Scientist: The target is a bacterial VapC45 PIN like domain-containing protein, with this sequence: MKKLLFDENISQRLVEFVNRESRLVEMAHIRQRGWSGLPDNQWIPKATQQGFVIVTGDRNETTRGYTTADLKAMGARVILLGQFWDHLGRWERAKWLVNHIEAIVNLANGMPNGTVYLVNKRGKHRAL

The starting minibinder is: QLNLEDVDISKYKGKYSKFQLAWKMLDILADKGILNIEDIDSDDELIEKYEIAYKVVKEKLKQ

The predicted pose of the binder on its target:
């Protein structure tokens, strides 16, 4: 079973609640790990080495220093939430995550190293 | 203040997970105008309401 690490763009309290009550897989948040504020080139390799699949709504890779090609080359497993995520409010983001968490876990369990998936509002994915 | 015990989720039993049922319960209250989504201005407040709904779902499914 793969374990999930959620980026700061996703509510820490929501992740903690779903982790505690679902018991689907280990789910952690970047703040729980003490990695908040670290640049991507420091925390992403650590998360990858520890076996996490990274879930994030932040698609602006150039601001954070990693491209999709960089993520794949280092062996990371990343689920990017598509552009729809930027347009959801607090209520809709929480609802979406709860409604799709099982699908995200199932997707994560099948991810090879060096895979980046883009997930749309309907929960469908494509490889980047 | 929310009267979640009176929300009927029986027709959704078996179709949705507990997580989804709790959210469905909140959707019903929002659709009826009892819960005002726009008044929720923090993640803490949102999760507090969701936790209450989730607890009610757990109790209903025990029966």
């Amino acid at each position: 079973m793969k374990k999930l690490l959620f980026d700061e763009n996703i509510s820490q309290r929501l992740v903690e609640f779903v982790n505690r009550e679902s018991r689907l897989v280990e789910m952690a948040h970047i703040r729980q790990r003490g990695w908040s504020g670290l640049p991507d080139n420091q925390w992403i390799p650590k998360a990858t080495q520890q076996g996490f699949v990274i879930v994030t709504g932040d698609r602006n890779e150039t601001t954070r220093g990693y491209t999709t090609a960089d993520l794949k080359a280092m062996g990371a497993r990343v689920i990017l939430l598509g552009q729809f995520w930027d347009h959801l409010g607090r209520w809709e983001r929480a609802k979406w995550l709860v409604n799709h968490i099982e699908a995200i876990v199932n997707l994560a369990n099948g991810m090879p190293n060096g895979t980046v998936y883009l997930v749309n509002k309907r929960g469908k994915h494509r490889a980047l | 203040q929310l009267n979640l015990e009176d929300v009927d989720i029986s027709k959704y039993k078996g179709k949705y997970s507990k997580f989804q049922l709790a959210w469905k319960m909140l959707d019903i209250l929002a659709d009826k105008g009892i819960l005002n989504i726009e008044d929720i201005d923090s993640d803490d407040e949102l999760i507090e309401k969701y936790e209450i709904a989730y607890k009610v779902v757990k109790e209903k499914l025990k029966q």

Everything we say about structures and binding comes from computation, not measurement.

How is binding affected by changing the binder's isoleucine 40 to threonine?

Colleague: Negatively, the prediction says, so we keep the starting design as the baseline. The binder's Ile40 sits in a loop and rests against the target's Trp91. Threonine is smaller and more polar, so it probably covers that ring less well, but this candidate has no reliable pose to inspect.

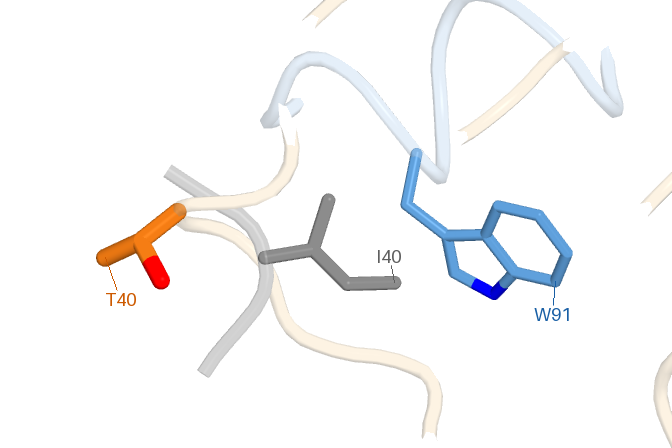
Isoleucine 40 to threonine beside the target's Trp91, with the old side chain gray, the new one orange and the target blue. The close-ups each come from a single predicted structure, whose polar contacts are dashed; the discussion ignores those that don't recur across predictions.

Scientist: Do aspartate 44 to arginine and glutamate 51 to arginine, together, loosen the binder's hold?

Colleague: No, the predicted hold is about the same, and the baseline stays. These second-helix positions formed salt bridges with the target's Arg13 and Arg20, respectively. Both now put like charges close together, though they still lie against the target's Arg13 and Phe17. Apparently those bridges contribute little, perhaps because water screens them.

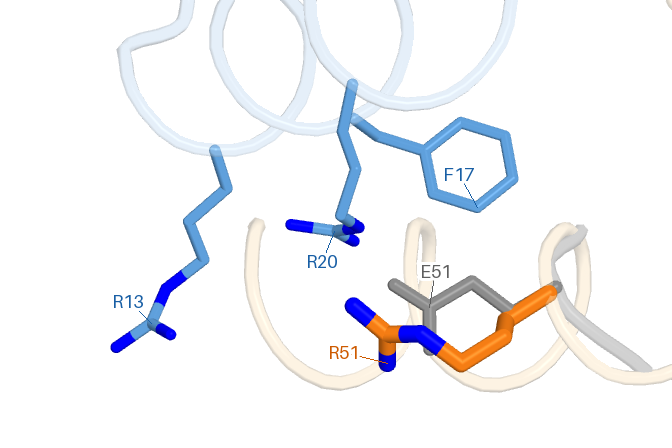
Glutamate 51 to arginine, with the target's Arg13, Phe17 and Arg20.

Scientist: Should I worry about isoleucine 37 to glycine?

Colleague: No, it seems to leave predicted binding alone, though it isn't adopted. This loop residue goes from leaning on the target's Trp91 to hardly reaching it, and the binder's Leu46 loses the target's Ala94. Other binder residues surround Trp91, which may make this side chain dispensable.

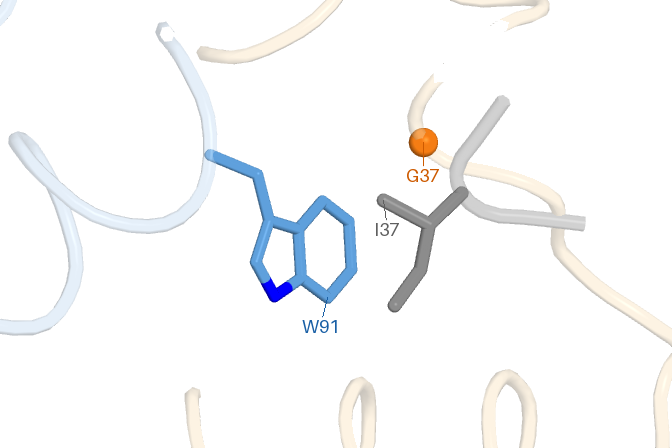
Isoleucine 37 to glycine, near the target's Trp91.

Scientist: What does aspartate 27 to glutamate do to binding?

Colleague: It improves it in the model, giving a new baseline. This first-helix position keeps its salt bridge to the target's Lys95, and the longer side chain now lies against that lysine too, plausibly a better fit. Elsewhere, the bridge to the target's Arg13 passes from the binder's Asp44 to its Glu51.

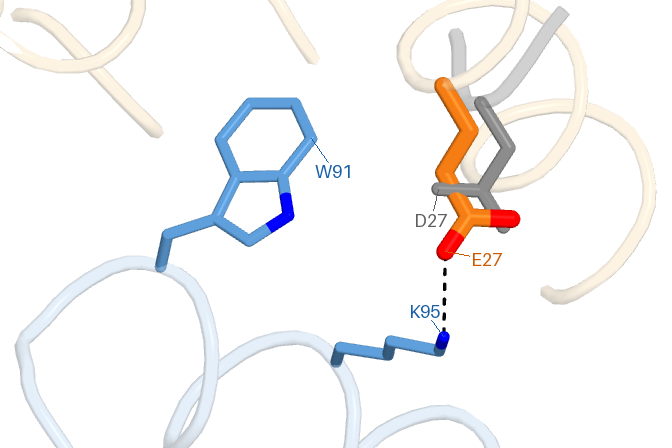
Aspartate 27 to glutamate, with the target's Trp91 and Lys95.

Scientist: Does leucine 26 to methionine weaken the grip?

Colleague: Yes, the computed grip is reduced, so we stay with leucine. Either side chain reaches the target's Trp91 from the first helix. With methionine, however, the binder's Leu35 loses that ring and its Ile40 loses a backbone hydrogen bond to the target's Arg90. Despite gains elsewhere, branched leucine may support the loop better.

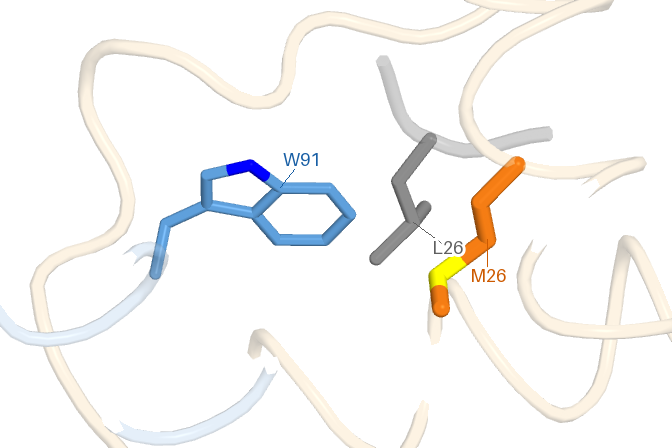
Leucine 26 to methionine, beside the target's Trp91.

Scientist: I'm worried phenylalanine 19 to serine might wreck binding. Should I be?

Colleague: Yes, binding is predicted to worsen sharply, and the substitution is dropped. From the first helix, the binder's Phe19 covers the target's Phe17, Val18, Glu21 and Ser22. A small, polar serine presumably cannot fill that space, and no dependable pose emerges.

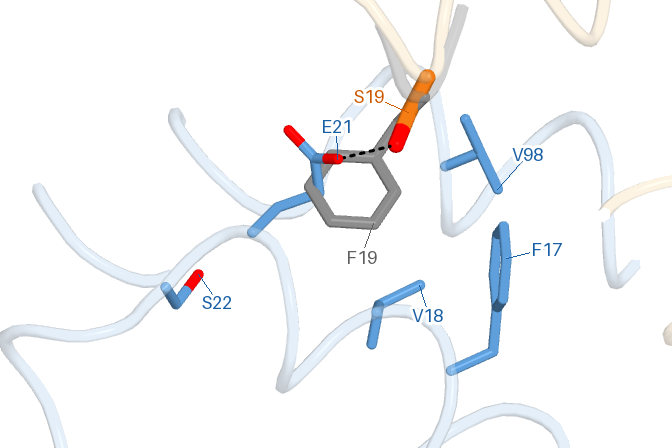
Phenylalanine 19 to serine, with the target's Phe17, Val18, Glu21, Ser22 and Val98.

Scientist: How does binding respond to tyrosine 54 to phenylalanine?

Colleague: Positively, as modelled, and this becomes the baseline. Both rings sit on the second helix against the target's Phe17 and Glu21. The binder's Asp44 also regains its bridge to the target's Arg13, while its Asp43 stops resting on the target's Arg90. Shedding the hydroxyl may suit the oily surroundings of Phe17, though the contacts don't settle it.

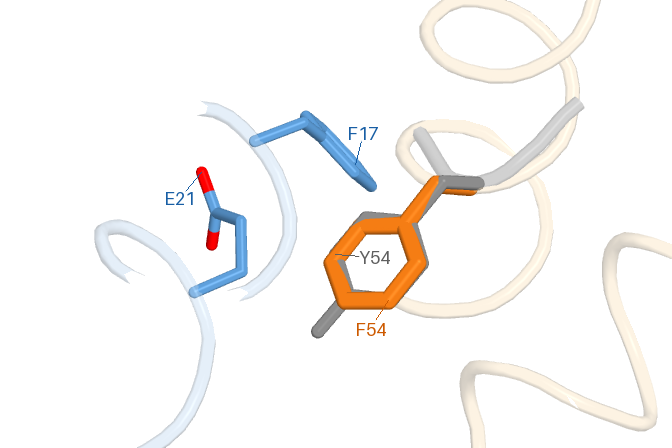
Tyrosine 54 to phenylalanine, with the target's Phe17 and Glu21.

Scientist: Is the hold reduced by leucine 26 to histidine with glutamate 51 to leucine?

Colleague: Yes, greatly in the prediction, so neither is kept. Histidine puts a polar ring where leucine met the target's Trp91, and losing the binder's Glu51 removes the partner of the target's Arg13 and Arg20. Position 51 tolerated arginine earlier, so I suspect histidine, but the pose is uncertain and neither substitution is isolated.

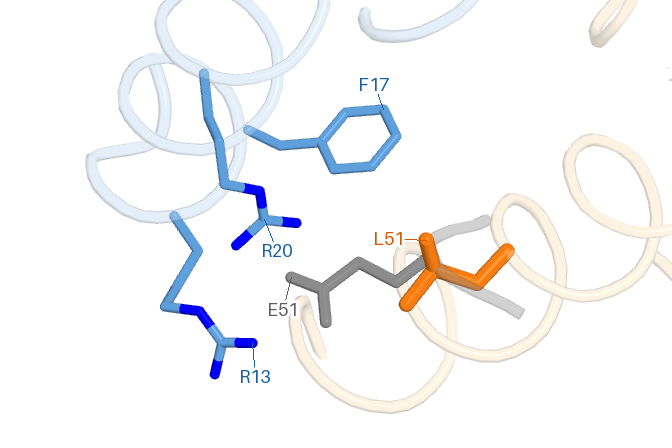
Glutamate 51 to leucine, with the target's Arg13, Phe17 and Arg20.

Scientist: Should I be concerned about combining tryptophan 23 to tyrosine, leucine 26 to phenylalanine, leucine 35 to phenylalanine and serine 42 to tyrosine?

Colleague: Yes, expected binding falls steeply, and the baseline stands. The first three positions all touched the target's Trp91, while the loop's Ser42 only grazed the target's Arg90. The new rings may crowd this region, but without a trustworthy pose or separate candidates, we can't single one out.

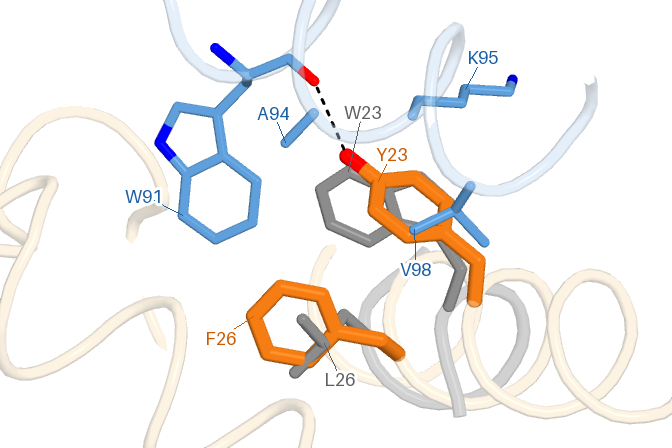
Tryptophan 23 to tyrosine and leucine 26 to phenylalanine, with the target's Trp91, Ala94, Lys95 and Val98.

Scientist: What happens to binding with glutamine 20 to arginine, leucine 35 to methionine, isoleucine 37 to glycine and isoleucine 47 to glutamate?

Colleague: It is predicted to suffer badly, so all are discarded. The binder's Arg20 gains a salt bridge to the target's Glu102, and its Glu47 bridges to the target's Arg13 and Arg20. But position 47 leaves the target's Leu14, the binder's Leu26 leaves the target's Trp91, and its Glu27 loses the bridge to the target's Lys95. Met35 in the binder's loop still reaches Trp91, while Gly37 scarcely does. New charge pairs apparently can't repay those losses.

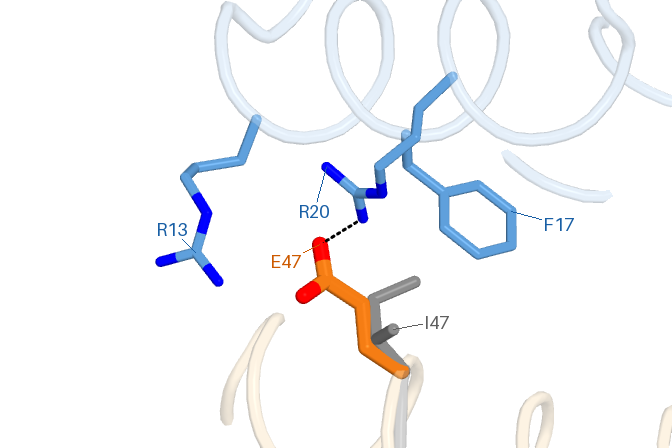
Isoleucine 47 to glutamate, with the old binder laid onto the new pose and the target's Arg13, Phe17 and Arg20 drawn.

Scientist: Does leucine 46 to phenylalanine cost the binder any grip?

Colleague: Yes, a great deal in the model, so leucine stays. From the second helix it touched the target's Arg90 and Trp91, whereas phenylalanine touches Trp91 and Ala94. The binder's Trp23 loses Ala94, and its Leu26 and Leu35 lose Trp91. The bulkier ring seems to displace its neighbours.

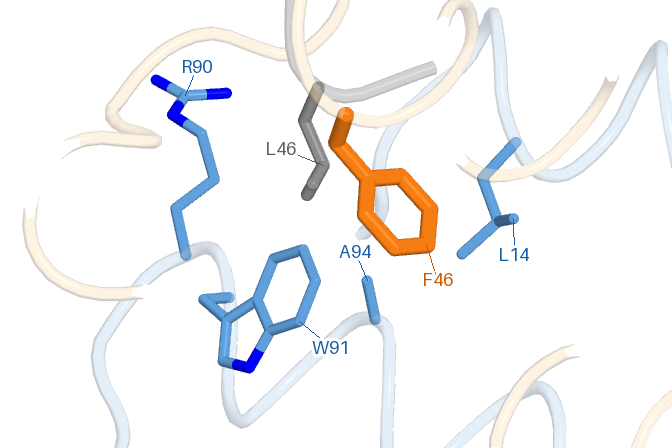
Leucine 46 to phenylalanine, with the target's Leu14, Arg90, Trp91 and Ala94.

Scientist: Is tyrosine 50 to glutamate cause for worry?

Colleague: Yes, predicted binding is far weaker, and we leave it behind. This second-helix ring spanned the target's Phe17 and Val98, and glutamate reaches only Phe17. Placing a charge on that nonpolar surface is probably costly.

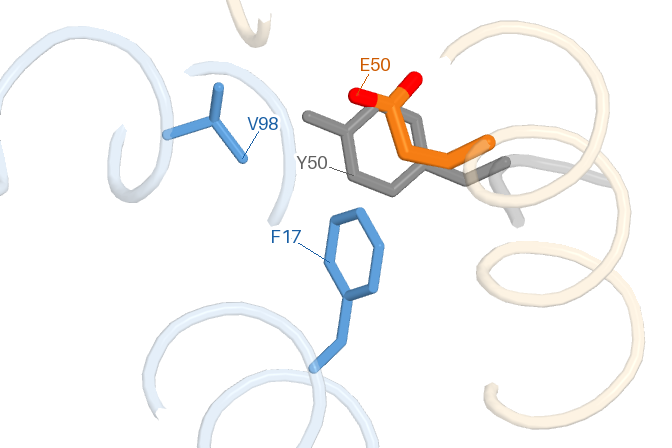
Tyrosine 50 to glutamate, with the target's Phe17 and Val98.

Scientist: How is binding affected by aspartate 41 to lysine plus isoleucine 47 to methionine?

Colleague: Favorably, by prediction, and both enter the baseline. Loop position 41 keeps its hydrogen bond to the target's Arg90, which uses the backbone and so can survive a charge reversal. On the second helix, Met47 retains the target's Arg13 and Leu14 and adds its Phe17. That extra reach may help, but the two substitutions aren't separated.

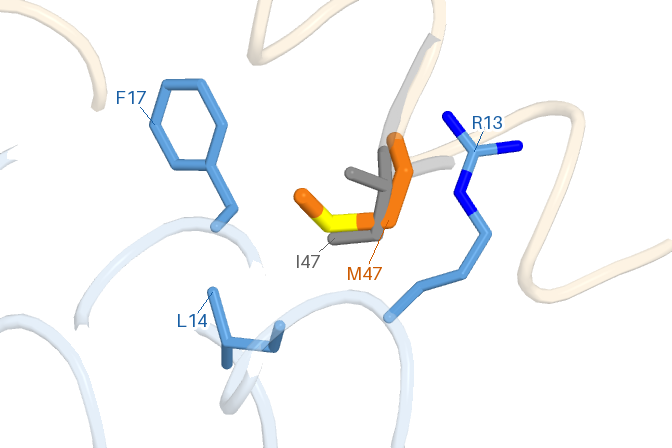
Isoleucine 47 to methionine, with the target's Arg13, Leu14 and Phe17.

Scientist: Does tyrosine 50 to phenylalanine reduce the hold?

Colleague: No, the computed hold is essentially unaffected, and tyrosine remains. Both rings contact the target's Leu14, Phe17 and Val98. Taken with the glutamate candidate, this suggests the ring matters and the hydroxyl doesn't.

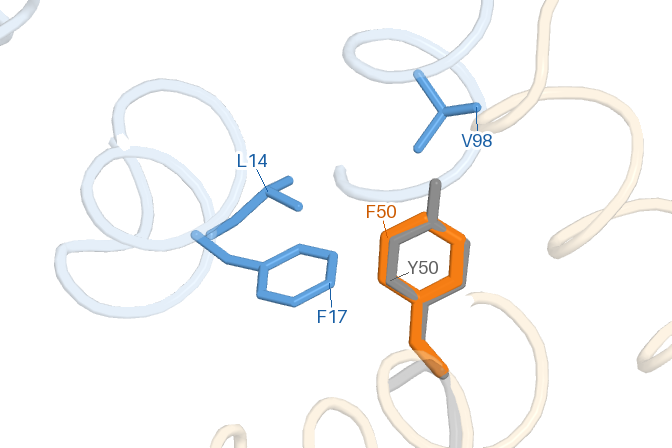
Tyrosine 50 to phenylalanine, with the target's Leu14, Phe17 and Val98.

Scientist: Should I fear for binding with aspartate 6 to glycine, lysine 13 to methionine, tryptophan 23 to phenylalanine and lysine 60 to arginine?

Colleague: No, they are predicted to enhance it, and all join the baseline. Binder positions 6, 13 and 60 make no lasting target contact. On the first helix, Phe23 keeps tryptophan's contacts with the target's Trp91, Ala94, Lys95 and Val98, and the binder's Lys18 gains a hydrogen bond to the backbone of the target's Glu21. The smaller ring may fit better, but no single substitution can take credit.

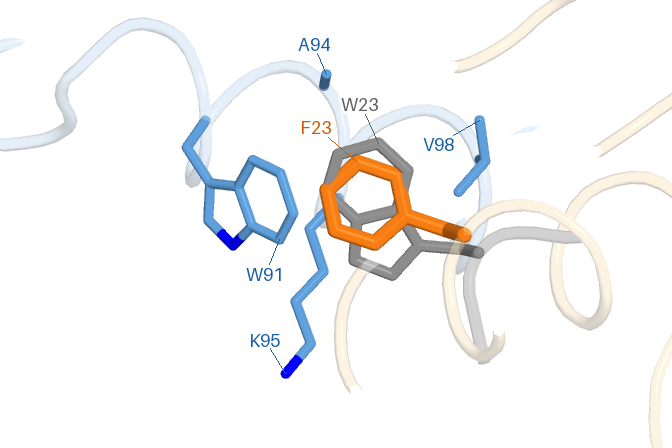
Tryptophan 23 to phenylalanine, with the target's Trp91, Ala94, Lys95 and Val98.

Scientist: What effect does glutamate 27 to tryptophan have?

Colleague: A strongly negative one on modelled binding, so glutamate stays. The salt bridge and packing with the target's Lys95 vanish, and tryptophan merely brushes the target's Trp91. The binder's Ile40 also loses its backbone bond to the target's Arg90. Bulk seems a poor replacement for the matching charge.

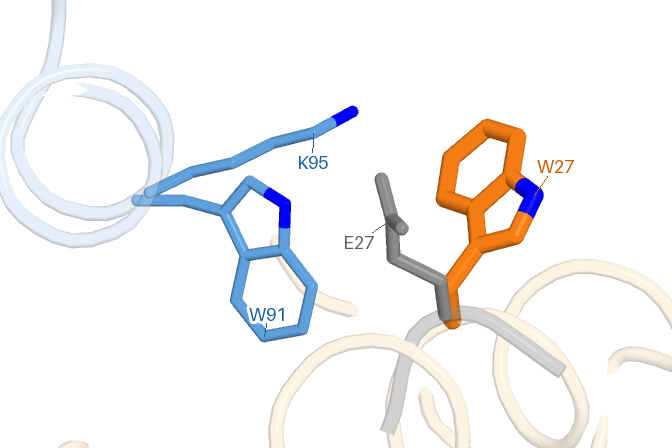
Glutamate 27 to tryptophan, with the target's Trp91 and Lys95.

Scientist: Does glutamate 45 to glutamine loosen the hold?

Colleague: No, the predicted hold hardly moves, and neither does the baseline. Neither side chain at this second-helix position steadily touches the target, which probably explains it.

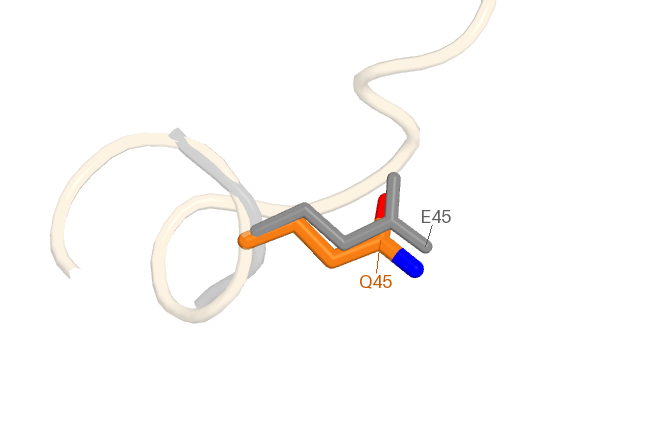
Glutamate 45 to glutamine, with no target residue near enough to draw.

Scientist: Should I worry about phenylalanine 23 to leucine, glutamate 27 to lysine, lysine 41 to arginine and leucine 46 to phenylalanine together?

Colleague: Yes, binding is expected to be much worse, so none is retained. The binder's Leu23 misses the target's Ala94, and its Lys27 cannot pair with the target's Lys95. Its Arg41 keeps the backbone bond, but its Leu35 and Ile40 lose the target's Trp91. Phenylalanine at 46 already fared badly alone, so it likely contributes.

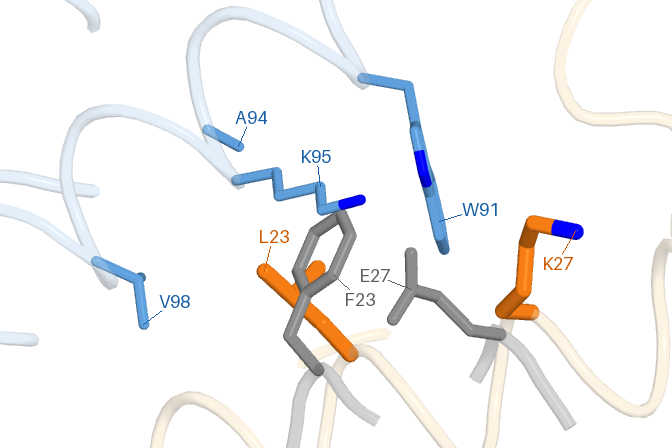
Phenylalanine 23 to leucine and glutamate 27 to lysine, with the target's Trp91, Ala94, Lys95 and Val98.

Scientist: How is binding affected by phenylalanine 23 to leucine alone?

Colleague: Negatively in the prediction, though less than in that combination, and phenylalanine stays. Leucine keeps the target's Trp91, Lys95 and Val98 but misses its Ala94. The binder's Leu35 and Ile40 again lose Trp91, suggesting that the larger ring helps seat the loop.

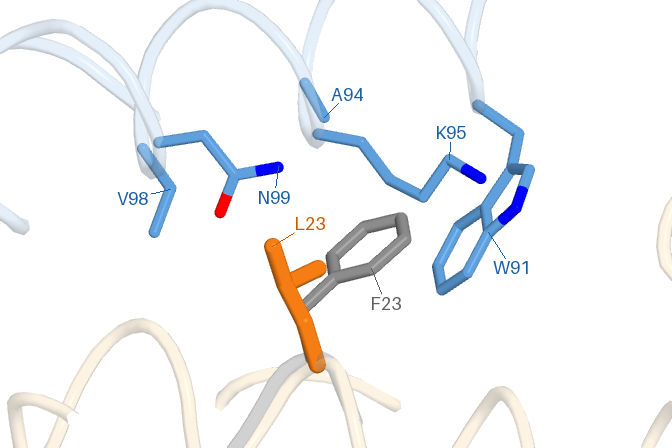
Phenylalanine 23 to leucine, with the target's Trp91, Ala94, Lys95, Val98 and Asn99.

Scientist: Which design comes out best overall?

Colleague: The current baseline, which has a confidently modelled interface and is predicted to bind far better than the start. It carries Gly6, Met13, Phe23, Glu27, Lys41, Met47, Phe54 and Arg60, and its sequence is: QLNLEGVDISKYMGKYSKFQLAFKMLEILADKGILNIEDIKSDDELMEKYEIAFKVVKERLKQ

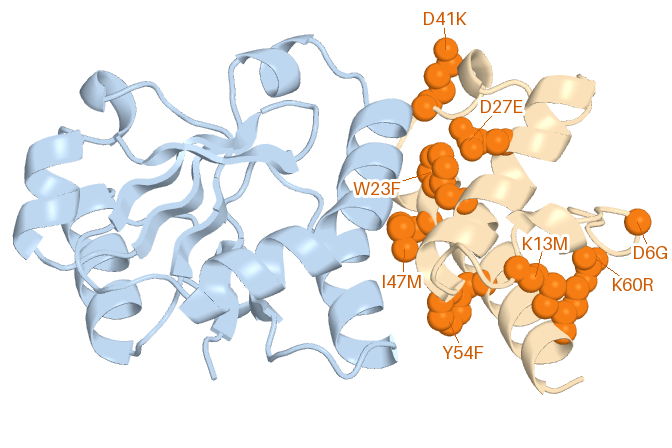
The whole final complex, with the target pale blue, the binder pale orange and the side chains that differ from the start as orange spheres.

Scientist: So what does this target want from a binder?

Colleague: The predictions favor close nonpolar cover of two patches. Around the target's Phe17, they favor aromatic rings at binder positions 19, 50 and 54, with no hydroxyl at 54, and methionine at 47 fits well. Around the target's Trp91, they favor a ring such as phenylalanine at 23, leucines at 26 and 46, and isoleucine at 40, with the loop's backbone bonding to the target's Arg90.

The charge pair with the clearest support joins the binder's Glu27 to the target's Lys95, while binder positions 37, 44, 45 and 51 look more forgiving. The predictions argue against small polar residues at 19 or 40, a charge at 50, extra bulk at 46, losing the acid at 27, and giving up nonpolar contact for new salt bridges.